Researcher: A proline in a loop, flanked by lysine and arginine, marks this site on a PadR N-terminal domain-containing transcription regulator from unclassified Candidatus Bathyarchaeota. The binder is a nanobody, and both chains are numbered sequentially.

Target: MAEEQLLRSIKLGFSKPLILWLLRSKPRSGYELIKEVMRLTGVKLKPSFIYPFLHSLERGGYLAGRWAERGRRRIKYYHVTEKGERLLQRIREIFKSGFGEVLLSL

Starting nanobody: QVQLVESGGGLVQAGGSLRLSCAASGRTSSLESMGWFRQAQGKEREFVATIFFKVDFLYYTNSVKGRFTISRDDATNTVYLQMNSLKPEDTAIYYCAASVNTGYRKYSSEGAFNYWGQGTQVTVSS

Computed backbone of the complex, before any changes:
Amino acid sequence: MAEEQLLRSIKLGFSKPLILWLLRSKPRSGYELIKEVMRLTGVKLKPSFIYPFLHSLERGGYLAGRWAERGRRRIKYYHVTEKGERLLQRIREIFKSGFGEVLLSL
Amino acid sequence: QVQLVESGGGLVQAGGSLRLSCAASGRTSSLESMGWFRQAQGKEREFVATIFFKVDFLYYTNSVKGRFTISRDDATNTVYLQMNSLKPEDTAIYYCAASVNTGYRKYSSEGAFNYWGQGTQVTVSS
């Protein structure tokens, strides 16, 4: 396995909390999220990865979605809910714990 | 450059209502959102409400939910804050704010906003 492939797998694993963090700042579409994750991490998320994740979080009440018209097409925008803010705080505590301390001691 | 002009402040009895307006002028096509902050005497300025123009996401601080409603007029880039069931605790200078890009800052942080009005006083008497 090339070093680049291993690093990509690790970055992909952390993309989920990153998506939640990005959705705190403003409503974003799945397309916009793919672009921002690529810019921040170098990983291009596939639609088959990100859209099921967004839909699952919306069904769970962690995200709210709304459609907006852009030209001849409708684009769905997501933003984190209060429930999603609480989930993100729980995730931050995981990274603050000894788990995160071990990872950063490398 | 964007200019923001608030209006509609004043003195009102507890339980009453006021409607604030904020008109944006200048290079308004780049704005993503507009909102309201307030600052009571002796306190830090706090987030009240915001609306994103591209999609109708409305956000409110908890103490005003159910009492305040933010809305906008798409044609004029004017945002309104309808304030009902006012309490003396709502007394503050209310500032209109506008954002071009929040970046990665939380939508409710002062740092997410690029332009600010001069403020309008709202006083709620008991």
């Amino acid at each position: 396995m090339a070093e680049e492939q291993l690093l990509r797998s690790i970055k992909l694993g952390f993309s989920k909390p990153l998506i939640l963090w990005l959705l705190r700042s403003k409503p974003r579409s799945g397309y916009e999220l793919i672009k921002e994750v690529m810019r921040l991490t170098g990983v291009k998320l596939k639609p088959s990865f990100i859209y099921p994740f967004l839909h699952s979080l919306e069904r769970g009440g962690y995200l709210a979605g709304r459609w907006a018209e852009r030209g001849r097409r409708r684009i769905k925008y997501y933003h984190v809910t209060e429930k999603g803010e609480r989930l993100l705080q729980r995730i931050r505590e995981i990274f603050k714990s000894g788990f995160g301390e071990v990872l950063l001691s490398l | 450059q964007v200019q923001l002009v608030e209006s509609g402040g004043g003195l009102v009895q507890a339980g009453g209502s006021l409607r604030l307006s904020c008109a944006a002028s200048g290079r308004t096509s780049s704005l993503e959102s507009m909102g309201w902050f307030r600052q009571a005497q002796g306190k830090e300025r706090e987030f009240v409400a915001t609306i994103f123009f591209k999609v109708d996401f409305l956000y409110y601080t908890n103490s005003v939910k159910g009492r305040f409603t933010i809305s906008r007029d798409d044609a004029t880039n004017t945002v309104y804050l309808q304030m009902n069931s006012l309490k003396p605790e709502d007394t503050a200078i209310y500032y209109c704010a506008a954002s071009v890009n929040t970046g990665y800052r939380k939508y409710s942080s002062e740092g997410a906003f690029n332009y600010w009005g001069q403020g309008t006083q709202v006083t709620v008497s008991s």

Modeller: That proline is P27. The nanobody's CDR2 covers it and the neighbouring strands, while CDR3 reaches the target's helices around L22 and E36. Structures and outcomes alike are a model's in silico predictions, not measurements.

Researcher: The first trial is K54L/F57Y/T102Y. What happens?

Modeller: It is predicted to be severely damaging, and no reliable pose emerges. In the starting design, K54 pairs with target E32, F57 lies against target P27 and the strands, and T102 hydrogen-bonds to target S25's backbone. Larger side chains at 57 and 102 may not fit.

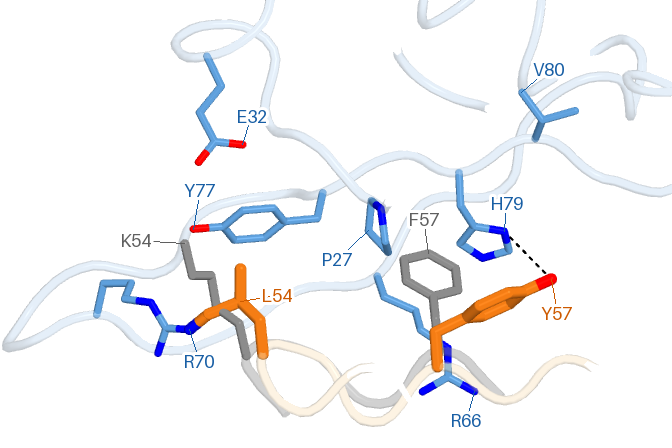
F57Y and K54L near target P27, E32 and Y77, with old side chains gray, new ones orange and target residues blue. These views use one predicted model apiece and draw its polar contacts as dashes; the description keeps to bonds found in a majority of the models.

Researcher: And E32Y/Y59W/Y104G?

Modeller: Heavy damage is predicted, again without a dependable pose. The binder's own E32, in CDR1, gives up the charge that pairs with target K26. Glycine removes Y104's ring, which rests on target L22 and L40, and its hydrogen bonds to target E36 and R39.

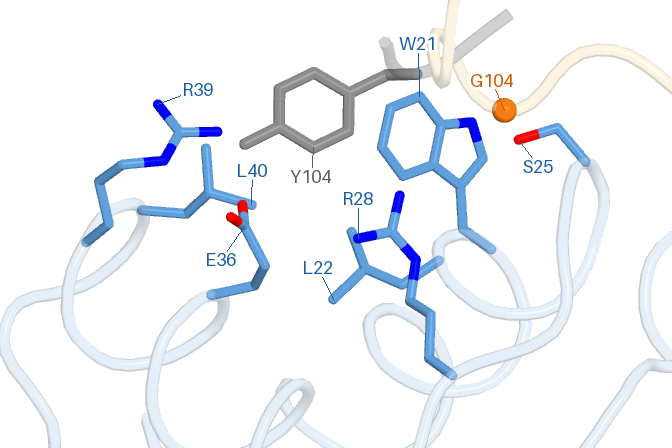
Y104G beside target L22, E36, R39 and L40.

Researcher: What about E32Q/F57R/Y104K?

Modeller: This too is predicted to be very damaging. The placement is uncertain, but positive charges replace aromatic rings near target R66 and R39, so repulsion is plausible.

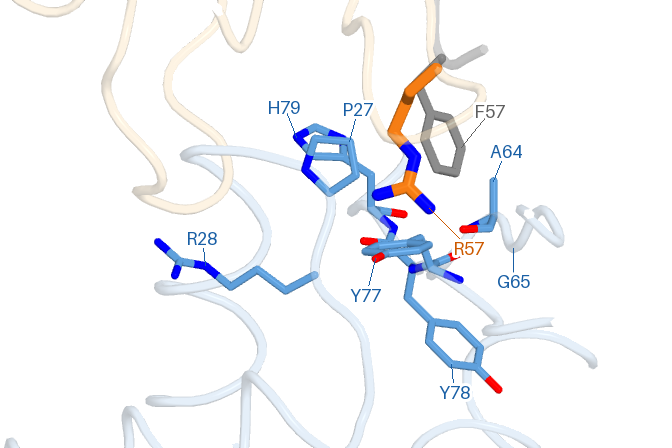
F57R laid onto the earlier pose, near target P27, Y77 and H79.

Researcher: How does D56S/G103T/Y104F fare?

Modeller: It is predicted to be strongly damaging. S56 gains a backbone hydrogen bond to target R66, but T103 loses glycine's bonds to target S25 and R28. F104 touches target W21 and L22, yet lacks the hydroxyl to bond with E36 and R39. Neighbouring CDR3 bonds also disappear, suggesting a shifted loop.

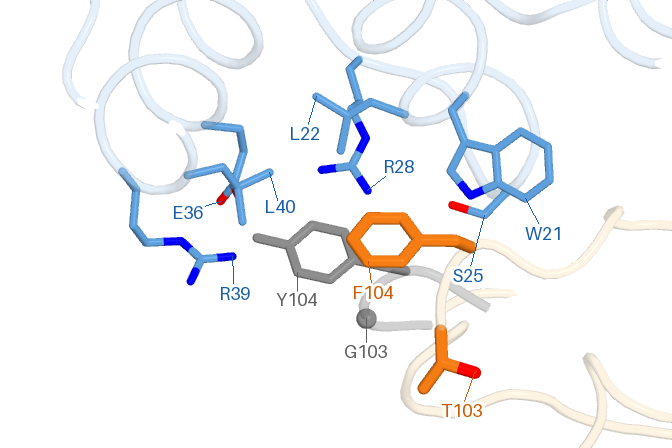
Y104F and G103T near target W21, L22, S25 and E36.

Researcher: What does K54L/V55Q/D56E do?

Modeller: It is predicted to be advantageous, and becomes the parent sequence. In CDR2, Q55 adds a hydrogen bond to target P27's backbone, which valine's side chain cannot make. E56 forms a salt bridge and backbone bond with target R66, which the shorter aspartate only grazes. L54 gives up the pairing with target E32 but rests on R70 without a like charge. The changes share the credit.

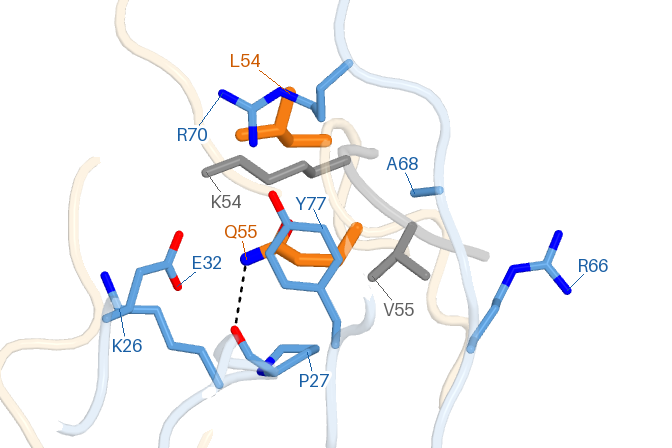
V55Q and K54L near target P27, E32, R70 and Y77.

Researcher: From there, Q55V/F57W/Y104L?

Modeller: The prediction is severely damaging. Valine forfeits the bond to target P27, and L104 touches target L22 and L40 without tyrosine's hydrogen bonds. W57 covers much the same surface as phenylalanine, while E56's salt bridge disappears.

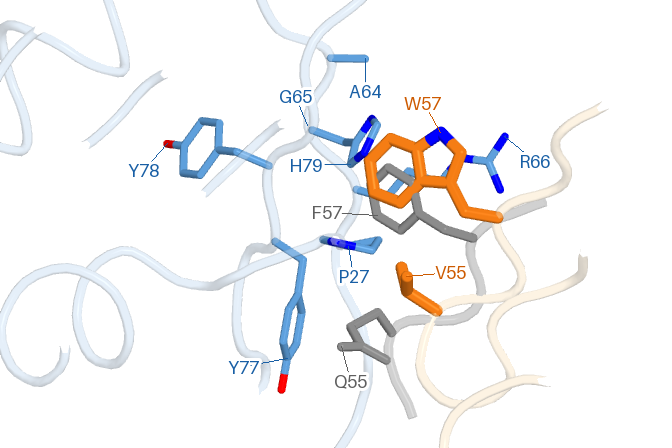
F57W and Q55V near target P27, R66, Y77 and H79.

Researcher: And L54D/F57W/Y104L?

Modeller: That combination is also predicted to be very damaging. D54 gains a salt bridge with target R70, but Q55 leaves target P27, W57 covers less of the strands, and L104 loses target E36 and R39. An attractive charge pair apparently cannot offset those losses.

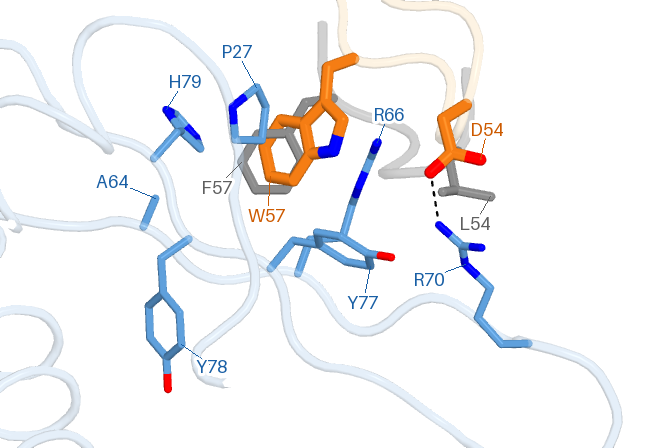
F57W and L54D near target P27, R66 and R70.

Researcher: What comes of L54M/K106T/Y107M?

Modeller: It is predicted to be tolerated, with essentially no difference, so the parent sequence stays. M54 rests on target R70 as leucine does. In CDR3, T106 trades a salt bridge with target E85 for a hydrogen bond to R24, removing a like-charge pairing. M107 keeps the backbone-to-backbone bond with target R24, which needs no particular side chain.

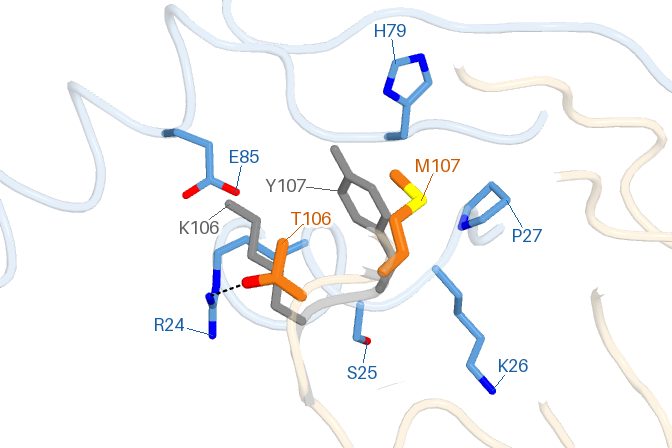
Y107M and K106T near target R24, S25, H79 and E85.

Researcher: How about Q55N/Y104R/Y107S?

Modeller: Severe damage is predicted, with no trustworthy pose. Asparagine may be too short to reach target P27's backbone, and arginine may suit the hydrophobic patch beside target R39 poorly.

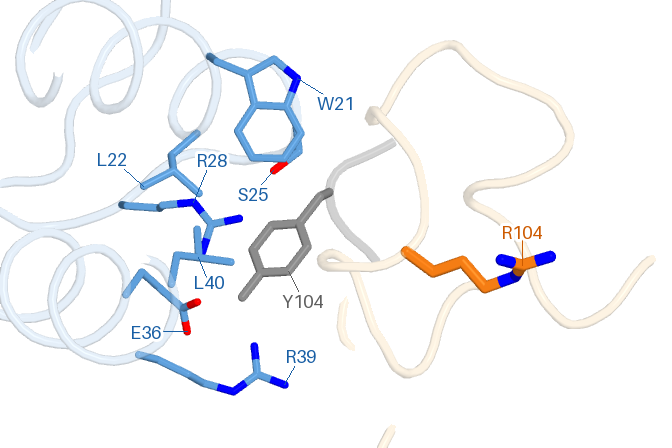
Y104R laid onto the earlier pose, near target L22, E36, R39 and L40.

Researcher: What is the outcome for F52Q/Y59T/R105Q?

Modeller: It is predicted to be highly damaging, leaving no settled pose. R105 only brushes target S25, so the likelier cause is losing the CDR2 rings: F52 against target K26 and P27, and Y59 against P27 and H79.

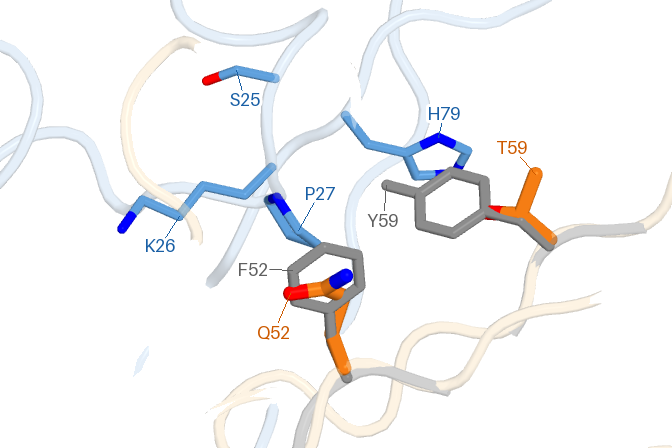
F52Q and Y59T laid onto the earlier pose, near target K26, P27 and H79.

Researcher: And N101R/Y104V/Y107M?

Modeller: These changes are predicted to be strongly damaging. Position 101 hardly meets target K26 before or after, and M107 keeps its backbone bond. V104 retains only target W21 from tyrosine's contacts, making it the main suspect, especially as Y107M appears in a tolerated trial.

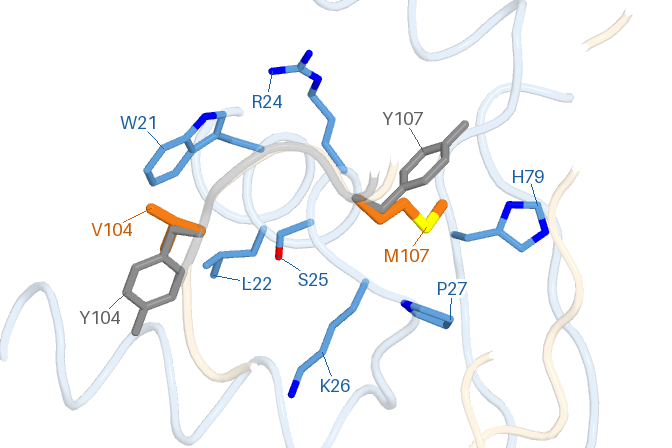
Y104V and Y107M near target W21, L22, R24 and S25.

Researcher: What about E56Y/F57W/N101K?

Modeller: The set is predicted to be very damaging. Y56 keeps the backbone bond to target R66 but loses the salt bridge. K101 finds no lasting partner, and T102's bond to target S25 goes. Tryptophan again adds no new contact at 57, though its share of the damage is unclear.

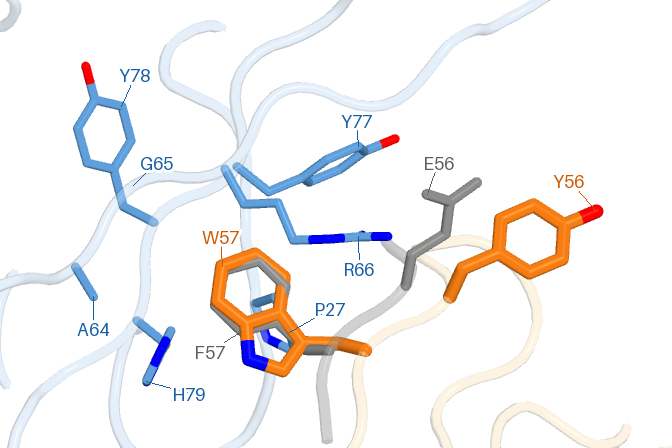
F57W and E56Y near target P27, R66, Y77 and H79.

Researcher: How does L54K/F57Q/Y59F fare?

Modeller: It is predicted to be advantageous, and is carried forward as the parent sequence. Q57 still touches target P27 and R66, and its amide hydrogen-bonds to Y77's backbone and to H79, which phenylalanine cannot do. K54 restores the salt bridge with target E32, and F59 keeps tyrosine's packing. These gains seem to outweigh losing E56's salt bridge and Y104's bond to target R39.

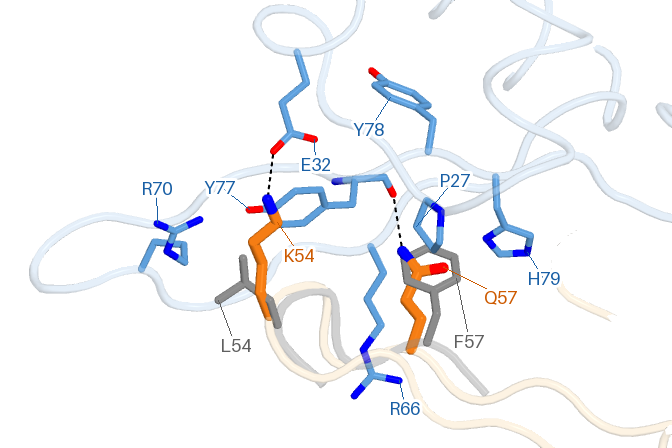
F57Q and L54K near target P27, E32, Y77 and H79.

Researcher: From that sequence, F52L/E56Q/K106R?

Modeller: It is predicted to be severely damaging, and the pose becomes unreliable. Leucine removes the ring against target K26 and P27, glutamine removes a negative charge near R66, and arginine puts a bulkier positive group beside R24. Any could contribute.

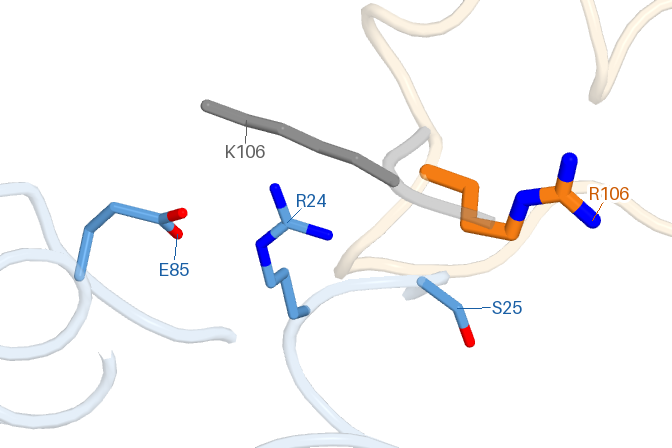
K106R laid onto the earlier pose, near target R24, S25 and E85.

Researcher: And F59Y/T102S/Y107L?

Modeller: The prediction is damaging, though less drastically. Y59 packs as phenylalanine does, and L107 keeps the backbone bond to target R24. S102, however, loses threonine's hydrogen bond and packing at target S25, so the methyl group may help seat it. Q57's bond to target Y77 also goes.

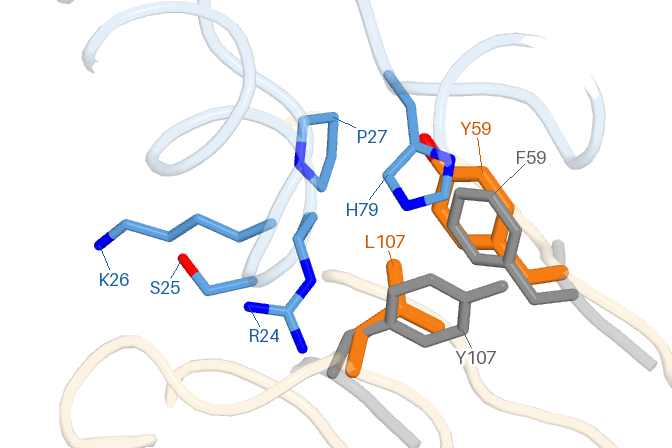
Y107L and F59Y near target R24, P27 and H79.

Researcher: What does K54R/F59L/T102K give?

Modeller: It is predicted to be plainly damaging. R54 keeps the salt bridge with target E32 and adds hydrogen bonds to R70 and Y77. But L59 leaves target P27, K102 loses S25, and Q57's hydrogen bonds vanish, which probably costs more.

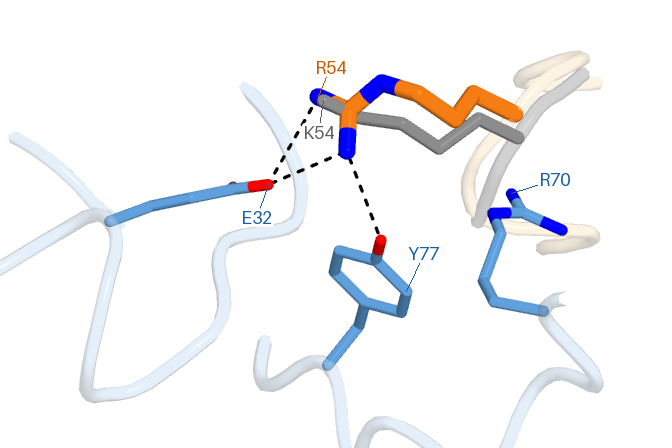
K54R beside target E32, R70 and Y77.

Researcher: What about Q55R/E56L/K106R?

Modeller: Heavy damage is predicted, with no credible pose. The amide that bonds to target P27 is gone, and the binder becomes more positive against an arginine-rich surface, a plausible mismatch.

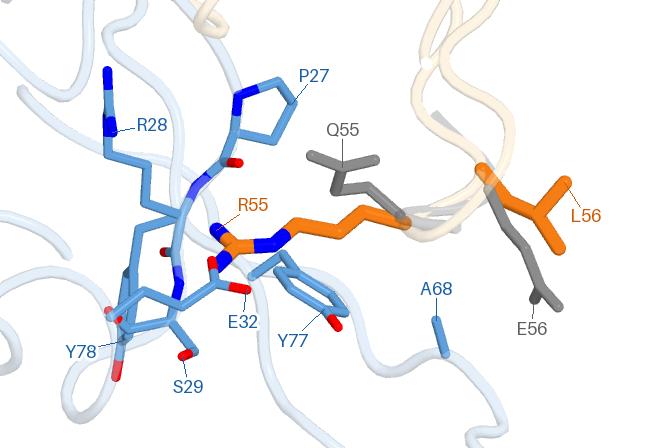
Q55R and E56L laid onto the earlier pose, near target P27, R28 and Y77.

Researcher: Which design is best overall?

Modeller: The one produced by L54K/F57Q/Y59F, which differs from the start by V55Q/D56E/F57Q/Y59F. Its predicted binding is far better than the start's, and its interface is modelled with confidence.

Final nanobody: QVQLVESGGGLVQAGGSLRLSCAASGRTSSLESMGWFRQAQGKEREFVATIFFKQEQLFYTNSVKGRFTISRDDATNTVYLQMNSLKPEDTAIYYCAASVNTGYRKYSSEGAFNYWGQGTQVTVSS

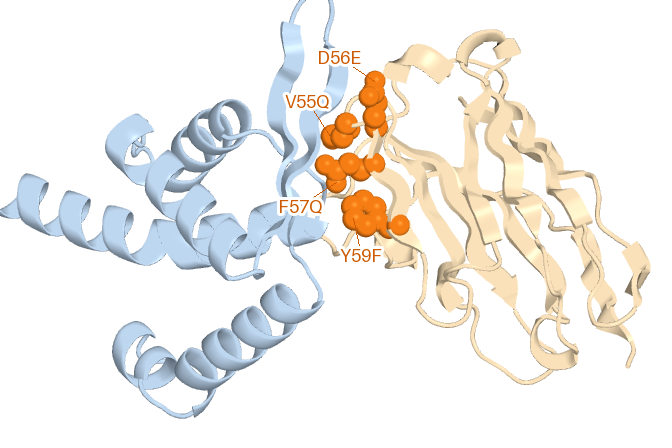
The final complex, with the target pale blue, the binder pale orange and side chains that differ from the start as orange spheres.

Researcher: So what does this target want from a binder?

Modeller: The predictions favor a CDR2 that combines packing with hydrogen bonds: aromatic rings at 52 and 59 against target P27, and glutamines at 55 and 57 bonding to the backbones of P27 and Y77 and to H79. They favor glutamate at 56 beside target R66, and binder E32 paired with target K26. In CDR3, they favor threonine at 102 against target S25, glycine at 103, and tyrosine at 104, whose ring meets target W21, L22 and L40 while its hydroxyl reaches E36.

Position 54 accepts lysine, leucine or methionine, and 107 seems to work mainly through its backbone. Every trial that replaces Y104, enlarges 57, removes the ring at 52 or puts arginine at 106 is predicted to be severely damaging. Those are the changes to avoid, though none is tested alone.